Engineer: The target is the glycine cleavage system H protein, with this sequence: MNFPADYKYHKEHTWAKIEGDVALVGITDYAQDRLGDVLFVELPEVGAKVTQGEKFGVVESGKVASDLYAPMSGEVIEVNEELADSPELVNQSPYEKGWMIKVKLSDPAEADNLMSNTDYEKMVEQ

The starting minibinder is: QRRLSREEELRRKERLLRRFIAKIEKHLRLYRAGVNAERARRKLEDWIRYYREVAREFEEAKRQ

Modelled complex:
């Protein structure tokens, strides 16, 4: 499994790629592997507020529906509309084409609450 | 993960089947309209395959 070093990781298996005051958000390679084939993703609209550790959406596979938890707080400024017809991108490219929301951060210091890739990898390997 | 009851699982599969039908209808319309017809055909095939799998599981679960 792959856990890029330049990302931050939440215990509920979402990642944040933080660039300045904006973050991209998706689910980890571990999460997509556990879900199996992703069939539907329910995401908030642009303008929605998200809060670190709280639900922002839903991902559904044939096996299970799981809540998506925001790794960082802020306002949604972009949503990956391609996932409506190509949800398999979450499985095929979880860190690139499978991104879900882009958030204008309200509290960038919250990144200190997230895990490095090495800490995240230790957690999922237990 | 908390285990779903039999009734909860049946309701989830029924919801999935309705959503698959919506996707099938969408891609059928795109195919008939000639809008990116080859991609629409491939997506249509994928959604029909998912529908068949879940429909079979739904009928099997109802017999349990």
């Amino acid at each position: 499994m792959n856990f890029p070093a330049d990302y931050k990781y939440h215990k509920e298996h979402t990642w944040a790629k933080i660039e300045g005051d904006v973050a991209l958000v998706g689910i980890t390679d571990y999460a997509q592997d556990r879900l199996g084939d992703v069939l539907f993703v329910e995401l908030p609209e642009v303008g929605a507020k998200v809060t670190q550790g709280e639900k922002f959406g839903v991902v559904e596979s044939g096996k299970v529906a799981s809540d998506l938890y925001a790794p960082m707080s802020g306002e949604v400024i972009e949503v990956n509309e391609e996932l409506a017809d190509s949800p398999e991108l979450v499985n095929q490219s979880p860190y690139e084409k499978g991104w879900m929301i882009k958030v204008k951060l309200s509290d960038p210091a919250e990144a200190d609450n997230l895990m490095s890739n090495t800490d995240y990898e230790k957690m999922v390997e237990q | 993960q908390r285990r779903l009851s039999r009734e909860e699982e049946l309701r989830r599969k029924e919801r999935l089947l309705r959503r698959f039908i919506a996707k099938i209808e969408k891609h059928l319309r795109l195919y008939r309209a000639g809008v990116n017809a080859e991609r629409a055909r491939r997506k249509l095939e994928d959604w029909i395959r998912y529908y068949r799998e879940v429909a079979r599981e739904f009928e099997e679960a109802k017999r349990q």

Analyst: Every structure and binding effect discussed here comes from computation, and none from measurement.

Engineer: What happens with K23E+W47R in the binder?

Analyst: K23, on the binder's first helix, rests against target F40, hydrogen-bonds to the backbone of A84 and forms a salt bridge with D85. W47, on the second helix, lies against target F40 and P87. Predicted affinity decreases, so the starting design remains the incumbent, the best so far. E23 keeps only the F40 contact, while R47 hydrogen-bonds to the target's L39 backbone. Placing a negative charge near D85 is a plausible cost, but this design cannot separate the substitutions.

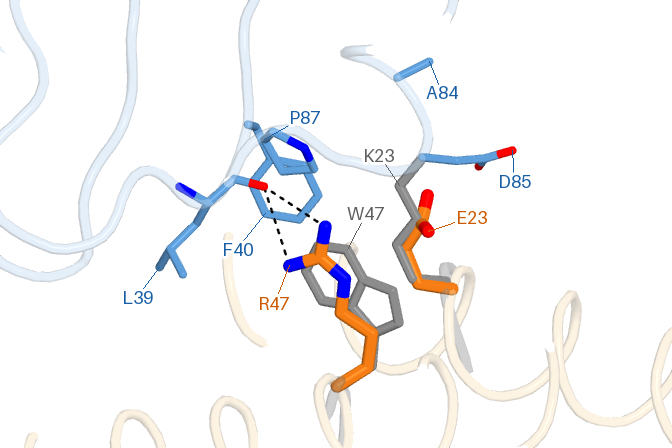
K23E+W47R is shown near target L39, F40, A84, D85 and P87, with old side chains gray, new ones orange and target residues blue. The close-ups each come from a single predicted structure, whose polar contacts are dashed; only those that persist from model to model count as bonds in the text.

Engineer: Binder F20, on the first helix, sits against target L39 and F40. What does F20L do?

Analyst: Predicted affinity increases sharply, and this becomes the incumbent. L20 touches only F40, but binder L16 now reaches target L39, W47 meets target D85, and K13 hydrogen-bonds to the target's G62 backbone. The smaller hydrophobic side chain may let the helices settle more closely onto the surface.

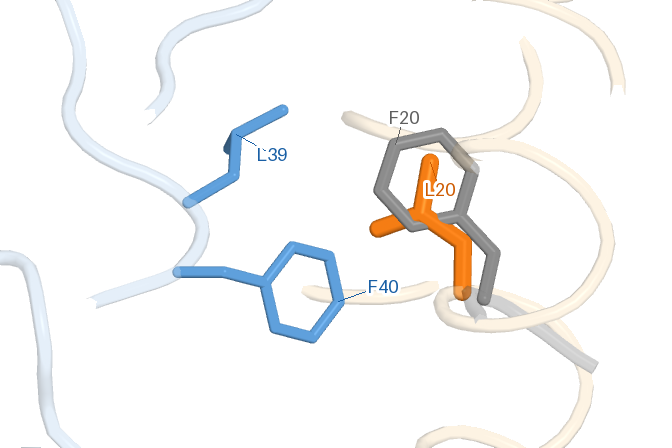
F20L is shown beside target L39 and F40.

Engineer: And K23E alone, with L20 in place?

Analyst: Binder K23 still touches target F40, the A84 backbone and D85. By the model, the variant is far less likely to bind, and it is dropped. E23 retains only F40. Binder K26, H27 and W47 also lose hold of target D85, although binder R39 picks up a salt bridge to it. Glutamate cannot donate lysine's hydrogen bond and probably repels D85, unsettling the surrounding contacts.

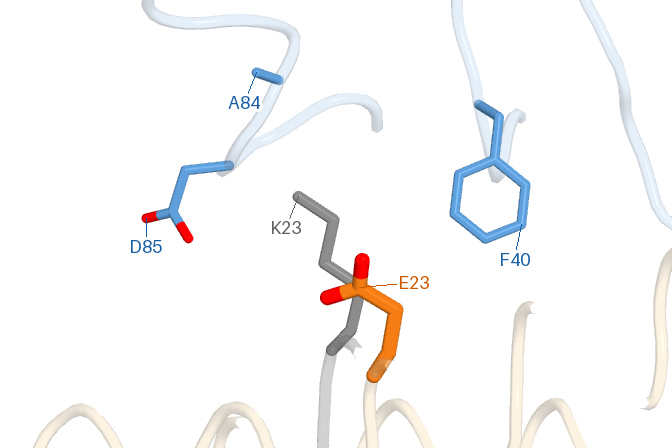
K23E is shown with target F40, A84 and D85.

Engineer: Binder K13, earlier on that helix, hydrogen-bonds to the backbone of target G62. How does K13E fare?

Analyst: The predicted effect is negative, so K13 stays. E13 finds no lasting contact with the target. A backbone carbonyl needs a hydrogen-bond donor, and losing that donor is the likely cost.

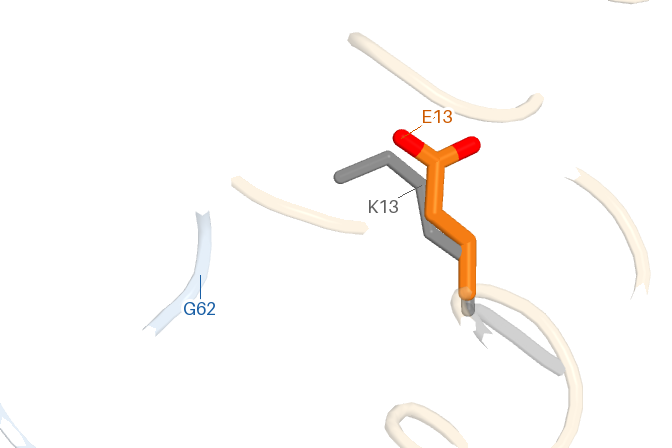
K13E is shown next to target G62.

Engineer: What about R19K+W47R?

Analyst: Binder R19, on the first helix, lies against target F40 and forms salt bridges with E42 and E60. Binder W47 now rests on target D85 and P87. Predicted affinity increases, and both substitutions enter the incumbent. K19 keeps the same partners as the arginine. R47 touches target P87 and hydrogen-bonds to the L39 backbone, while binder Y50 gains a hydrogen bond to target D37. Binder E53 also no longer sits close to the like-charged D37. Added positive charge may suit this acidic surface, but neither substitution can be credited alone.

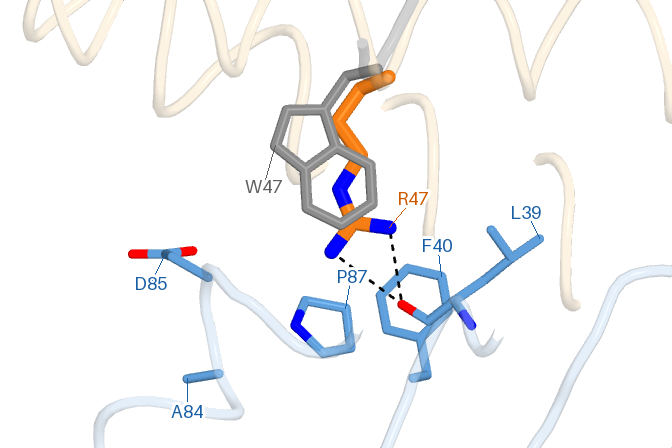
The W47R part of this design is shown with target L39, F40, A84, D85 and P87.

Engineer: Binder R47 has those contacts with target L39 and P87, and Y50, a turn further along, touches target D37 and L39. What comes of R47F+Y50L?

Analyst: There is a large decrease in predicted affinity, and the pair is discarded. F47 touches only target D85, and L50 only L39. Neither side chain can hydrogen-bond. Losing the arginine's charge and backbone bond could explain the drop, though its share is unknown.

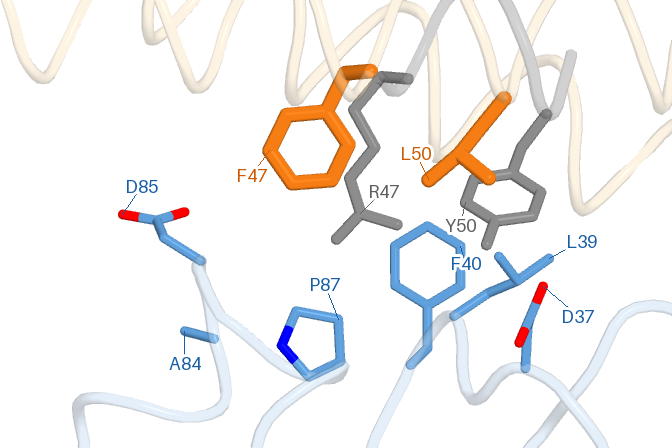
R47F+Y50L is shown among target D37, L39, F40, A84, D85 and P87.

Engineer: Back on the binder's first helix, how does R12A+K13Y do?

Analyst: R12 forms a salt bridge with target E60, hydrogen-bonds to the backbone of S61, G62 and K63, and leans on V64. K13 bonds to the same loop at G62. This design is much less likely to bind, by the model, and the incumbent stands. No reliable bound arrangement emerges, so there are no new contacts to describe. The pair removes positive charges and hydrogen-bond donors that probably secure the loop, and either substitution could contribute.

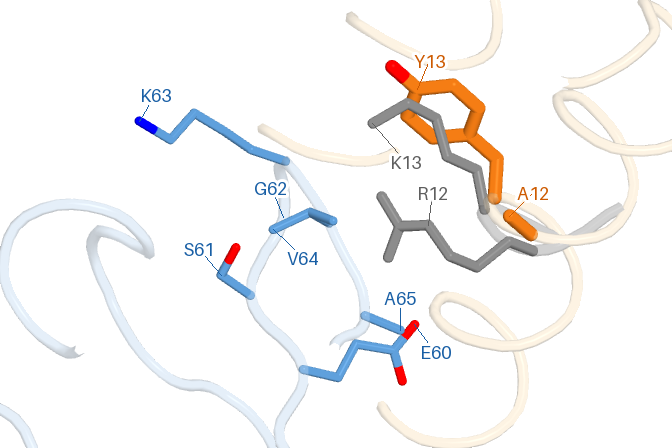
R12A+K13Y is overlaid on the incumbent's pose, beside target residues E60 through A65.

Engineer: Suppose binder R12, with its hold on target E60 and the adjoining loop, is changed alone. What does R12H give?

Analyst: Predicted affinity decreases, and arginine is retained. H12 hydrogen-bonds to the backbone of target S61 and V64 and touches V64 and A65, but has no salt bridge to E60. Binder L4 and L16 gain loop contacts, while K43 loses its bond to the target's D85 backbone. Histidine is shorter and mostly neutral, so it seems only a partial replacement.

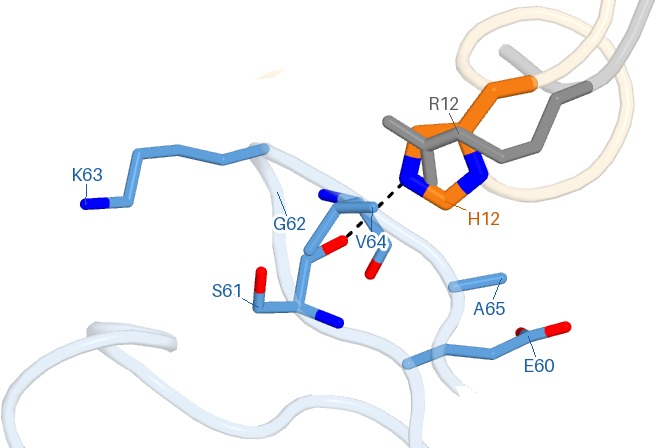
R12H is shown against target residues E60 through A65.

Engineer: Binder K43, on the second helix, hydrogen-bonds to target S86 and the D85 backbone and pairs with E88. What is the effect of K43R?

Analyst: The predicted effect is strongly negative, so lysine stays. The model cannot place this variant on the target with confidence. Since the charge is unchanged, arginine's broad, flat tip may fit poorly where lysine's compact amino group sits, but no contacts are available to confirm that.

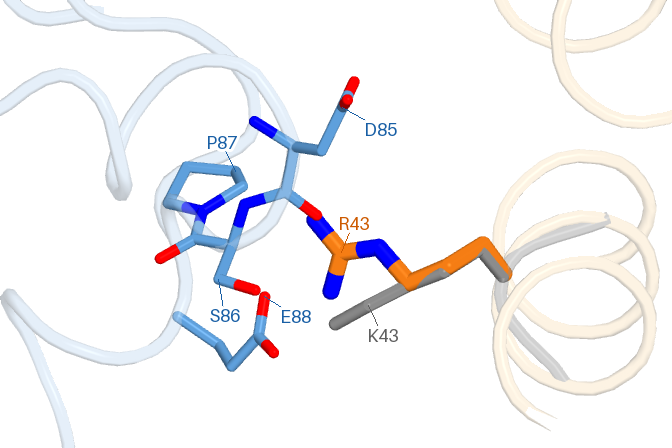
K43R is superimposed on the incumbent's pose, near target D85, S86, P87 and E88.

Engineer: What about R12E, at the binder position that engages target E60 and the S61 to V64 loop?

Analyst: Predicted affinity decreases steeply, leaving the incumbent in place. No trustworthy complex is found. Glutamate would face E60 with a like charge and offer no donor to the backbone. That fits the milder loss with histidine, which can still hydrogen-bond there.

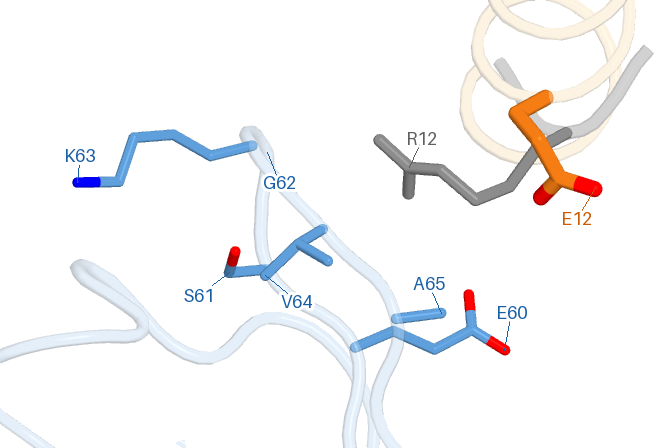
R12E is shown with target residues E60 through A65.

Engineer: Binder Y50 hydrogen-bonds to target D37 and lies against D37 and L39. How does Y50Q turn out?

Analyst: By the model, it is more likely to bind, and it takes over as the incumbent. Q50 keeps the L39 contact and gives up D37, while binder R47 adds a hydrogen bond to the target's A84 backbone. Removing the ring may give the arginine room to settle. The D37 bond appears dispensable, which hints that R47F mattered in the earlier pair, although leucine and glutamine need not behave alike.

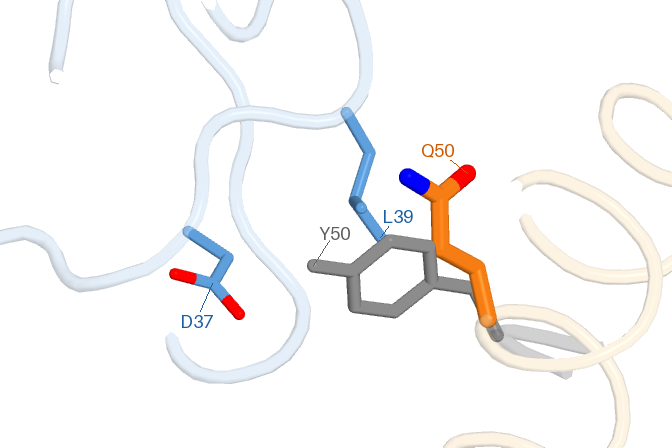
Y50Q is shown beside target D37 and L39.

Engineer: And L16S, on the binder's first helix?

Analyst: L16 is tucked against target L39, F40 and E60. The predicted effect is negative and large, so leucine is kept. S16 only grazes F40 and E60. Serine is probably too small and polar to cover this hydrophobic patch, and it is also a poorer helix former.

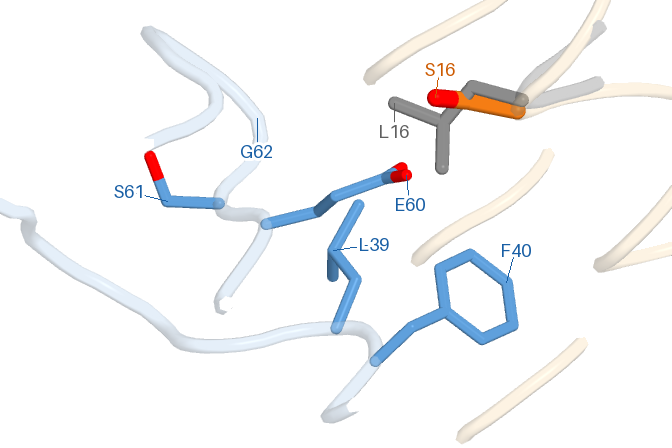
L16S is shown with target L39, F40, E60, S61 and G62.

Engineer: Q1, in the loop at the binder's N-terminus, touches target S66. What does Q1S do?

Analyst: Predicted affinity is essentially unchanged, and the incumbent stays. S1 makes no persistent contact, which suggests that the glutamine at this presumably mobile end contributes little.

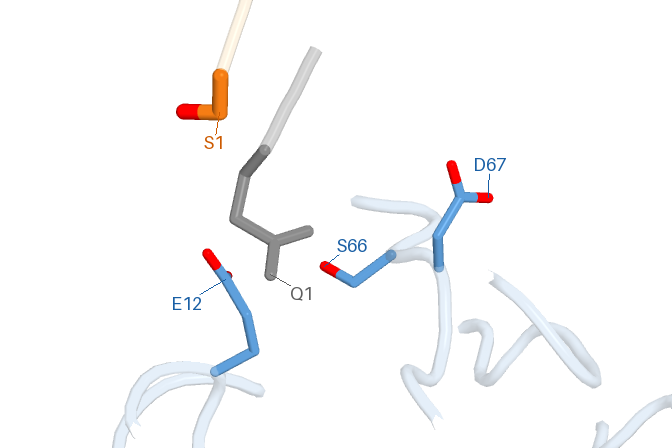
Q1S is shown near the target's E12, S66 and D67.

Engineer: Binder E45, on the second helix, has no stable contact with the target. What happens with E45R?

Analyst: The predicted effect is neutral, so it is not adopted. R45 does not engage the target either. Positive charge apparently needs a partner within reach to help.

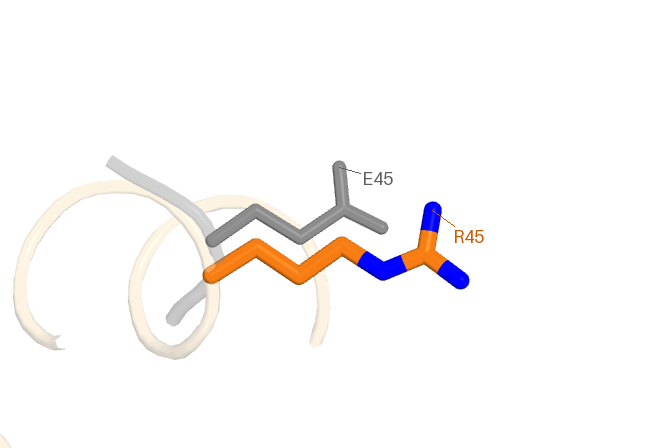
E45R is shown alone, with no target residue close enough to draw.

Engineer: Binder K26, on the first helix, forms a salt bridge with target D85. How about K26Q?

Analyst: The design is about as likely to bind as the incumbent, by the model, and K26 remains. Q26 only brushes D85. The bridge may be redundant because binder K23 already pairs with that aspartate.

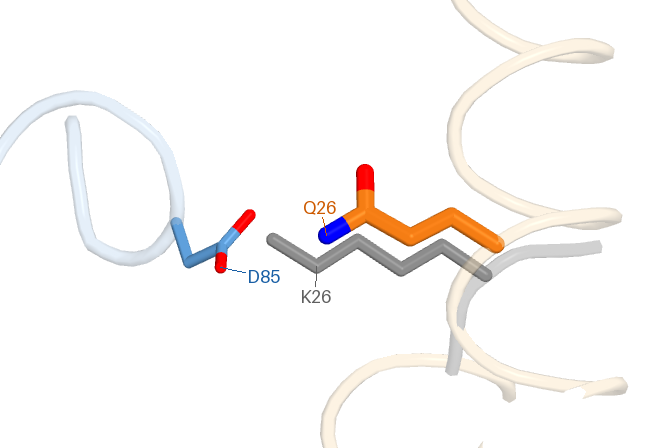
K26Q is shown next to target D85.

Engineer: Binder E57, late in the second helix, makes glancing contact with target G62. What does E57D change?

Analyst: Predicted affinity holds roughly level, and the substitution is not carried forward. The shorter D57 has no regular target contact, but there was probably little to lose.

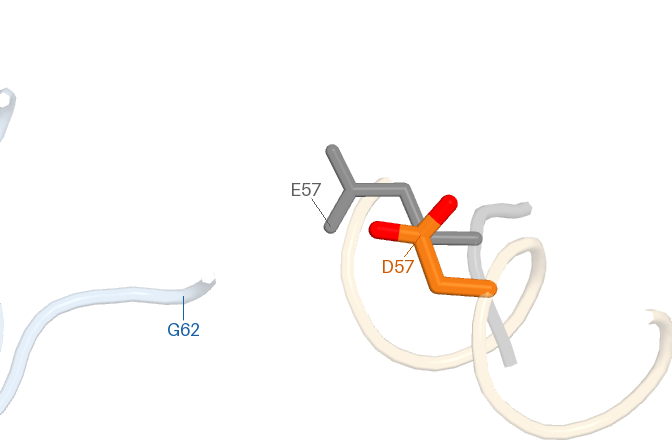
E57D is shown near target G62.

Engineer: Which design is best overall?

Analyst: The one carrying R19K+F20L+W47R+Y50Q. Its predicted affinity is far above that of the starting design, and its interface is modelled with confidence. Its sequence is: QRRLSREEELRRKERLLRKLIAKIEKHLRLYRAGVNAERARRKLEDRIRQYREVAREFEEAKRQ

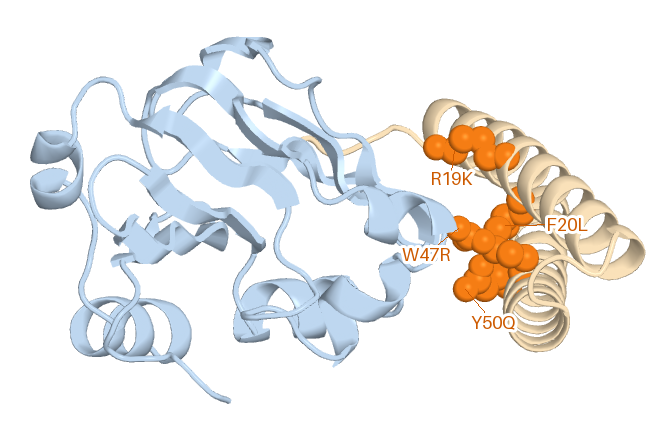
The final complex is shown with the target pale blue, the binder pale orange and the side chains that differ from the start as orange spheres.

Engineer: What does this target want from a binder?

Analyst: The predictions favor hydrophobic cover for target L39 and F40, surrounded by well-placed positive side chains. Binder position 16 needs more than serine, with leucine serving well, and position 20 prefers leucine to phenylalanine.

Around that patch, they favor binder R12 for target E60 and the following loop, K13 for the G62 backbone, K23 for A84 and D85, and K43 for S86 and E88. Binder K19, bridging target E42 and E60, and R47, bonding to the L39 and A84 backbone, are favored as a pair. Beside R47, glutamine at binder position 50 is preferred to tyrosine. Binder positions 1, 26, 45 and 57 tolerate the substitutions tried, without predicted gain.

The predictions argue against glutamate at binder positions 12, 13 and 23, histidine at 12, and the combinations R12A+K13Y and R47F+Y50L. They also warn against treating lysine and arginine as interchangeable, since position 43 favors lysine even though both carry the same charge.